# Reviewing a minibinder against Candida YPL225W

A phenylalanine projects from a helix of the target, Candida YPL225W, into a nonpolar patch bordered by charged side chains. The starting design, a minibinder of 91 residues, met this patch and the surrounding surface with four helices. All structures and binding effects here were inferred by computation, not measured.

Target sequence: MSQPPIDGENADNLEEIEMQFAVKAVQQAETYWSLLEKVPGSKLKLTKHDDQIFEQLLEDFPEFKEKSKAEVIDENEIKSPQGKTKWREFCEKFKDIEDYNFGTLLRLKASDEYGQDTTMFAVRIQFYAIEIARNKYGLNDWICKSEQSN

Starting binder: TLRALIRQMREEQKKVNEMIKKLDDDPDSDAEIAILKMIYKTYDKEDYDKLGPLFIKDDDDDDDDDDDDEDERRLRRLRFYLREVFALARQ

This is the structural model for those sequences.
Amino acid sequence: MSQPPIDGENADNLEEIEMQFAVKAVQQAETYWSLLEKVPGSKLKLTKHDDQIFEQLLEDFPEFKEKSKAEVIDENEIKSPQGKTKWREFCEKFKDIEDYNFGTLLRLKASDEYGQDTTMFAVRIQFYAIEIARNKYGLNDWICKSEQSN
Amino acid sequence: TLRALIRQMREEQKKVNEMIKKLDDDPDSDAEIAILKMIYKTYDKEDYDKLGPLFIKDDDDDDDDDDDDEDERRLRRLRFYLREVFALARQ
């Protein structure tokens, strides 16, 4: 019984696409970080729909009413079967937002910088929801250089 | 090559950083939203679609251990490249 050959050309093409995606994800994180350094997070808008996204987050995930739940993200909870289902349903409510399901980088803790051990991949709308909450709660204000207060 | 992609990213980021630097007294976010939208559109959507969903699964997953394994392999490769990008970007 013969096995079909492995498609090595397509595998190589996917690897290049994966590399490009990883580089662009870091670029997106660096850009967002630079915005947070320039504009206090509590004054930064990420989309034209920030209020709608935030209200839906609190409806679907009432635990995010506590700012500590936005501050520290449990990656294992998100990857759990229940977490995947709830986040999928949340994200699909915003499927009309351009690139809502693209991968991007999310810091696991609002108190950390971006890095290999401090980030996870998140879906774009999930990133918006969590970072909008962090920004509304002031959890990212420490990053802004003009907010360096005594 | 990964180094070549990072070099291109650094050149593009210089332009973006100049745009951010010029955000003086305009905190109304339209310029900030535009910068994010520009950066979030810097990849080829058709190429991204070949990667499949990163963690959101299709509704027709009945007995899908093979599909879950493929998604996990893709995420592991992306995390491997992510580690390499962070390491090289610090240089």

That phenylalanine, target F21, lay against binder helices 3 and 4, while helices 1 and 2 reached toward target T31 and L35. Each trial applied several binder changes to the parent sequence, meaning the best design so far. Below, residues are the binder's unless marked as the target's.

## Trial 1: T to G at position 42, F to M at 55, R to K at 83

The calculation rated this variant level with the parent sequence, which was kept. In helix 3, M55 packed against target F21, F121, A122 and V123, whereas F55 had only grazed the last of these. Loop residue G42 lost a backbone hydrogen bond to target K24, and K83 still touched target Q116. Gains and losses may have cancelled.

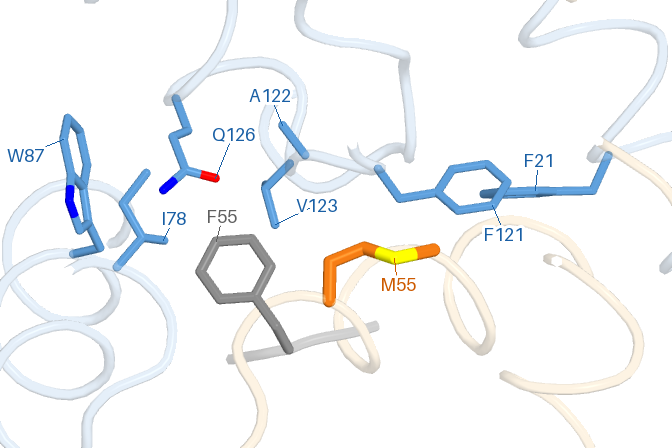
F to M at position 55 near target F21, F121 and V123, with the old side chain gray, the new one orange and target residues blue. These views use one predicted model apiece and draw its polar contacts as dashes; some don't hold up in repeat predictions, and the text doesn't count them.

## Trial 2: I to P at position 39, D to F at 47, Y to F at 48

These changes were predicted to stabilize the complex and were carried forward. P39, in helix 2, kept the packing on target Q27, Q28 and T31 and added a backbone hydrogen bond to target K24. In helix 3, F47 reached target Q20 as well as I17, plausibly covering that surface better than a small acid. F48, lacking the hydroxyl, lost a hydrogen bond to target G103 and lay against target F21 and K24.

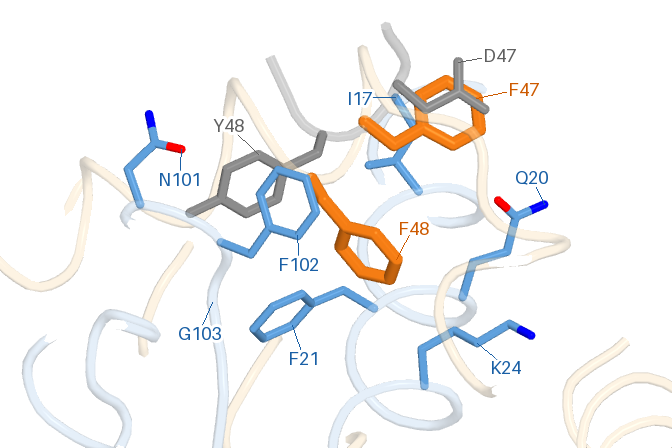
Y to F at position 48 and D to F at 47, beside target I17, Q20, F21 and K24.

## Trial 3: F to D at position 47, F to N at 48, D to N at 58

Predicted binding hardly moved, so the parent sequence stayed. D47 lost target Q20, while N48 traded ring packing on target F21 and K24 for hydrogen bonds to the backbone of target N101 and G103. Loop residue N58 bonded to target T85. The polar contacts may have compensated for the missing rings.

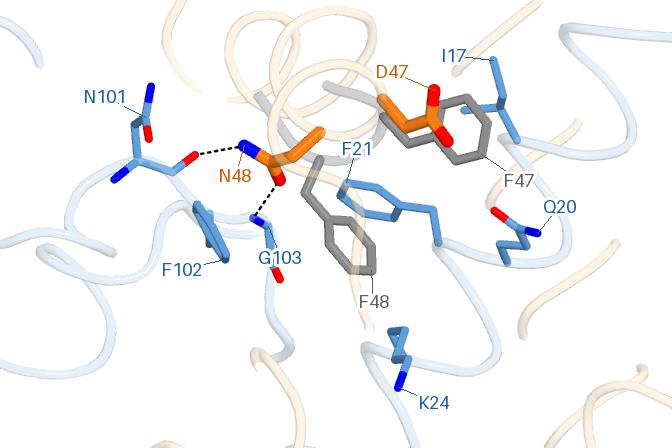
F to N at position 48 and F to D at 47, near target I17, F21, N101 and G103.

## Trial 4: V to I at position 16, T to G at 42, D to Q at 49

The calculation favored this set, which entered the parent sequence. Q49, in helix 3, packed against target F102, which the shorter aspartate had scarcely reached. I16 kept helix 1 against target T31, and G42 gave up a hydrogen bond to target K24. A longer, neutral side chain may suit the aromatic neighbor, although its contribution was not isolated.

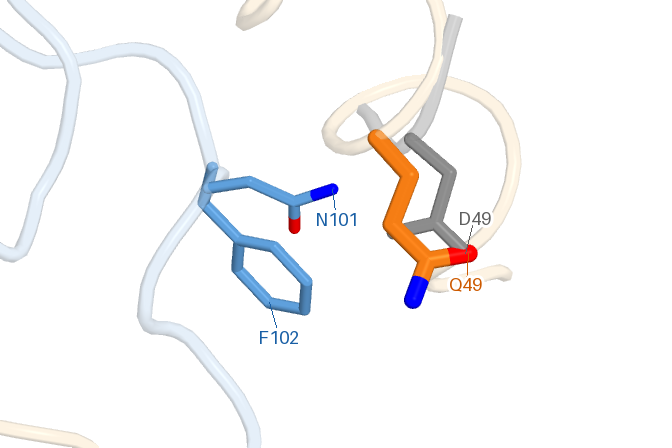
D to Q at position 49, beside target N101 and F102.

## Trial 5: I to N at position 35, F to T at 55, R to Y at 77

This combination was strongly disfavored by the calculation and was dropped. No reliable binding geometry emerged, so only the old contacts offer clues. I35 had rested on target L35, F55 had covered target F21 and F121, and R77 had formed a salt bridge with target E18. Making two nonpolar contacts polar while removing a charge pair probably cost too much.

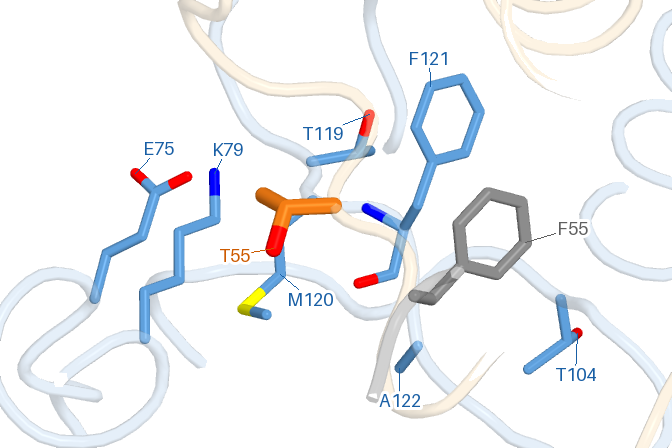
F to T at position 55, with the variant laid onto the earlier design's pose, near target T104, F121 and A122.

## Trial 6: L to V at position 36, P to K at 39, K to W at 45, R to Y at 79

The changes were computed to be highly unfavorable and were discarded. Again, the binder could not be placed with confidence. In the parent sequence, L36 had packed against target Y32, L35 and L46, and P39 had bonded to target K24. Valine may have been too short, and lysine may have been repelled. K45 had touched target F102, while R79 had only brushed target F121.

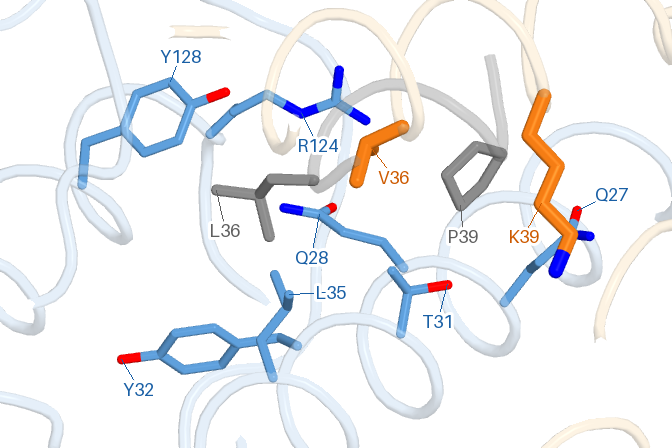
L to V at position 36 and P to K at 39, with target Q28, Y32, L35 and R124.

## Trial 7: L to F at position 36, F to D at 48, Q to N at 49, D to N at 59

A large destabilization was predicted, and the parent sequence stood. F36 left the leucine's contacts for a site including target T104, R124 and Y128, suggesting that its bulk displaced helix 2. D48 gained a salt bridge to target K24 but lost target F21, and E12 lost its own bridge to that lysine. N49 still touched target F102, whereas N59 forfeited a salt bridge to target K84.

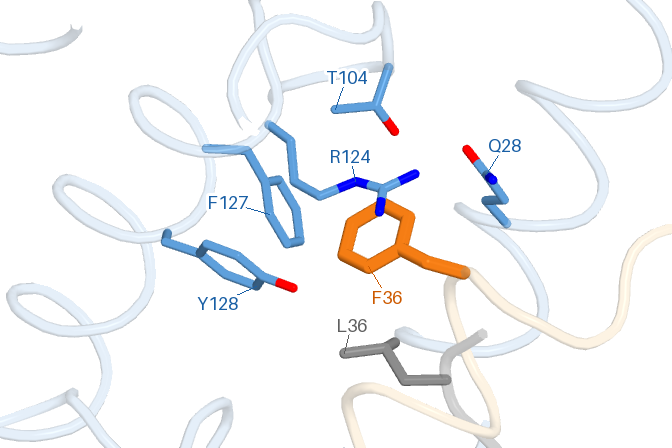
L to F at position 36, with the old binder laid onto the new pose, near target Q28, R124 and Y128.

## Trial 8: E to Q at position 32, I to L at 56, R to K at 83, V to S at 85

Computed to be favorable, this variant became the parent sequence. Q32, in helix 2, stayed on target L44 and added a hydrogen bond to the backbone of target K45. L56, ending helix 3, retained target W87, R88 and V123 and also reached target Q126, perhaps because leucine branches farther from the backbone. In helix 4, K83 kept target Q116, while S85 largely withdrew from target A22, V23 and V26. The overall gain need not mean that every change helped.

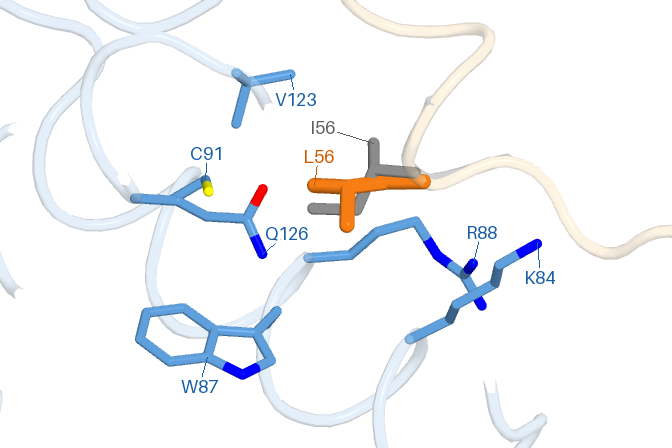
I to L at position 56, among target W87, R88, V123 and Q126.

## Trial 9: I to Q at position 33, K to L at 57, L to V at 78

The calculation strongly disfavored these changes, and none was kept. Q33, in helix 2, gained a hydrogen bond to the backbone of target T47, while loop residue L57 lost a backbone bond to target K84. V78, in helix 4, still touched target E18, F21 and F121, though perhaps less snugly. Y40 also rearranged, but the contacts do not explain so large a penalty.

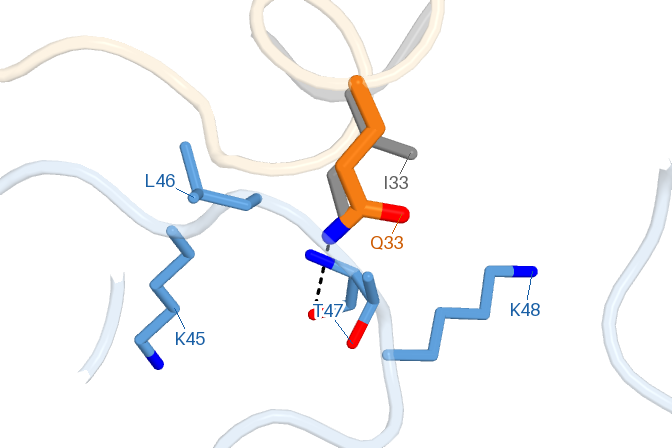
I to Q at position 33, beside target L46, T47 and K48.

## Trial 10: I to N at position 16, P to Y at 39, L to V at 82, F to Y at 86

This set was predicted to destabilize the complex and was set aside. In helix 4, V82 lost target L105, and Y86 lost both target L105 and Y114. N16 replaced packing on target T31 with a hydrogen bond, while Y39 exchanged target Q27 and T31 for target F102. Thinner nonpolar packing is a plausible cause.

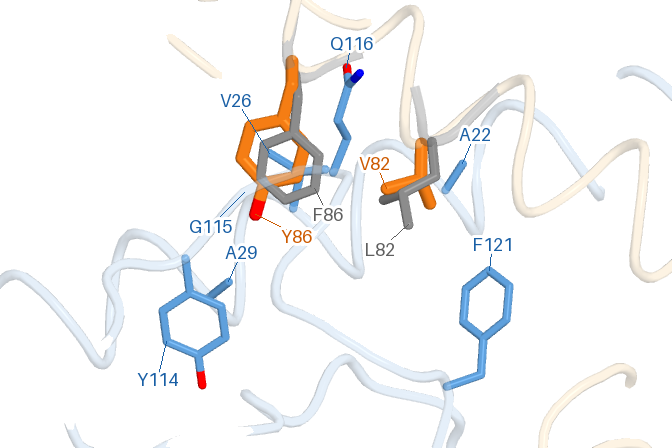
F to Y at position 86 and L to V at 82, near target V26, Y114 and F121.

## Trial 11: L to V at position 5, K to R at 45, L to R at 56, R to M at 77

The computed effect was very unfavorable, leaving the parent sequence in place. R56 kept only target V123, possibly because a positive charge fits poorly beside target K84 and R88; the salt bridges from D58 and D59 to that pair also vanished. V5 lost target M19 and Q20, and M77 lost the charge pair with target E18. R45 remained against target E98 and F102.

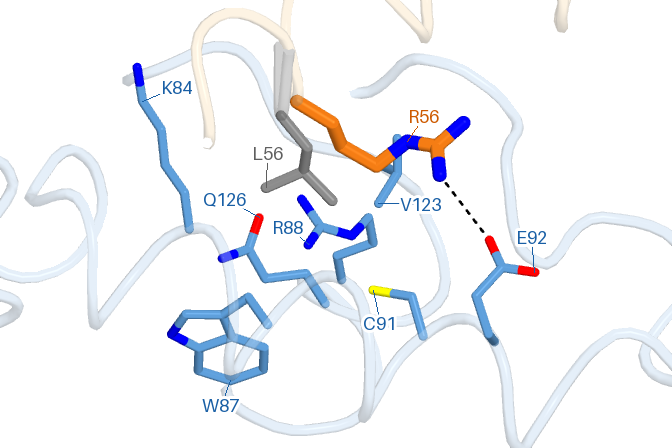
L to R at position 56, with target K84, W87, R88 and V123.

## Trial 12: E to Q at position 12, P to R at 39, Q to Y at 49, P to R at 53

Together these were predicted to destabilize the complex severely, and they were not adopted. Q12, in helix 1, turned a salt bridge with target K24 into a hydrogen bond, and R39 came close to the like charge of target R124. Y49 lost target F102, while R53 found no stable partner. A more positive binder surface probably suited these basic residues poorly.

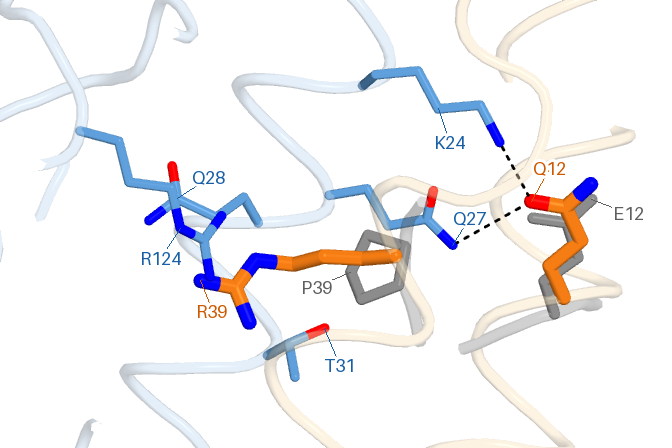
P to R at position 39 and E to Q at 12, near target K24, Q27 and R124.

## Trial 13: F to P at position 47, L to I at 51, D to S at 58

Neither favored nor disfavored by the calculation, this variant did not replace the parent sequence. P47 kept only target I17, I51 stayed on target F21, and S58 lost the salt bridge to target R88. New packing of F48 on target F21 may have compensated. Y40 lost its hydrogen bonds to target D99 and R124 without a net penalty.

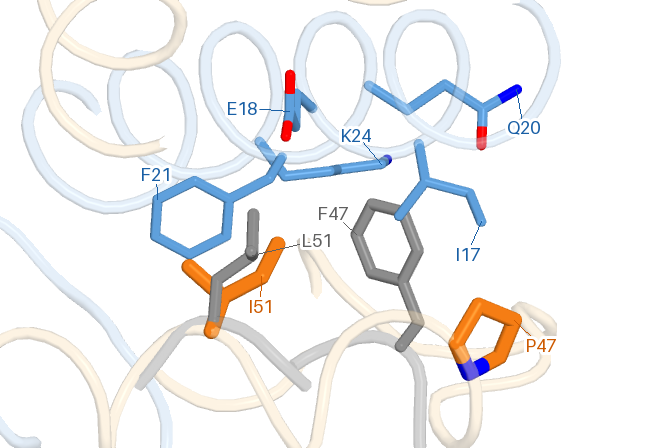
F to P at position 47 and L to I at 51, beside target I17, Q20 and F21.

## Trial 14: I to Q at position 33, K to R at 45, K to L at 57

The calculation disfavored this trio, so it was dropped. Q33 again bonded to target T47, and L57 again lost its bond to target K84. R45, in helix 3, formed salt bridges with target E98 and D99 but left target F102. The overlap with trial 9 casts suspicion on Q33 or L57 without separating them.

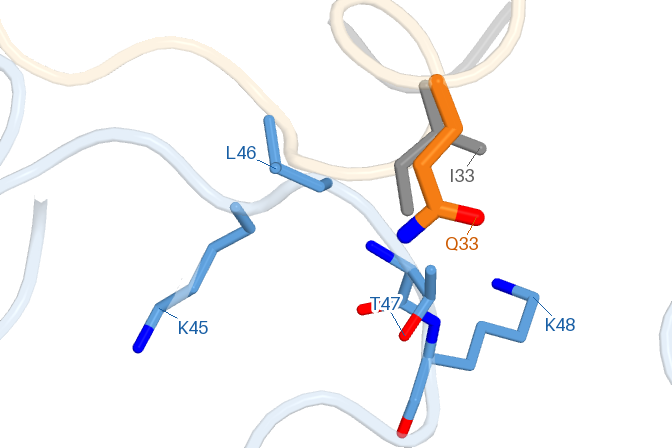
I to Q at position 33, along target K45, L46, T47 and K48.

## Trial 15: K to R at position 45, D to N at 58, L to V at 78

These changes were computed to be unfavorable and were not kept. R45 moved its salt bridge from target E98 to D99, N58 swapped a bridge to target R88 for a hydrogen bond to target T85, and V78 kept the leucine's partners. Y40 lost the same bonds as in the neutral trial 13, so that loss alone is a weak explanation.

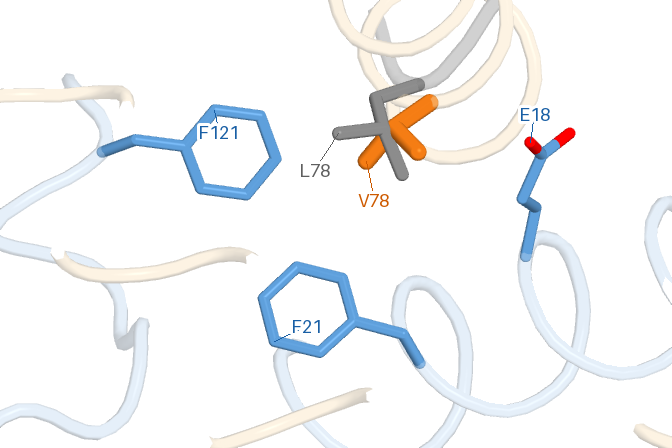
L to V at position 78, against target E18, F21 and F121.

## The resulting design and what the target wants

The best design came from trial 8 and included the changes from trials 2 and 4. The calculation strongly favored it over the start, and its interface was modelled with confidence.

Final binder: TLRALIRQMREEQKKINEMIKKLDDDPDSDAQIAILKMPYKGYDKEFFQKLGPLFLKDDDDDDDDDDDDEDERRLRRLRFYLKESFALARQ

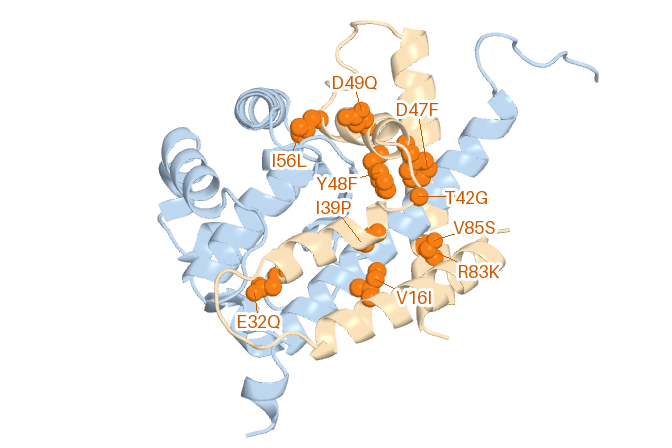
The whole final complex, with the target pale blue, the binder pale orange and side chains that differ from the start as orange spheres.

The predictions favor broad nonpolar coverage: L51, F55, L78 and L82 over the patch formed by target F21 and F121, F86 against target L105 and Y114, and L5 and I16 along the target helix bearing F21. They favor leucine at positions 36 and 56 and a compact proline at 39. Around that core, the preferred design placed neutral amides at 32 and 49 and matched charges, pairing E12 with target K24, K45 with target E98, D59 with target K84 and R77 with target E18. Positions 42, 47 and 58 appeared more tolerant.

Because no change was tested alone, these preferences remain inferences. On balance, the predictions favor avoiding positive charge at 39 and 56, a smaller or bulkier side chain at 36, shortened leucines at 5, 78 and 82, arginine at 45, and the pairing of Q33 with L57.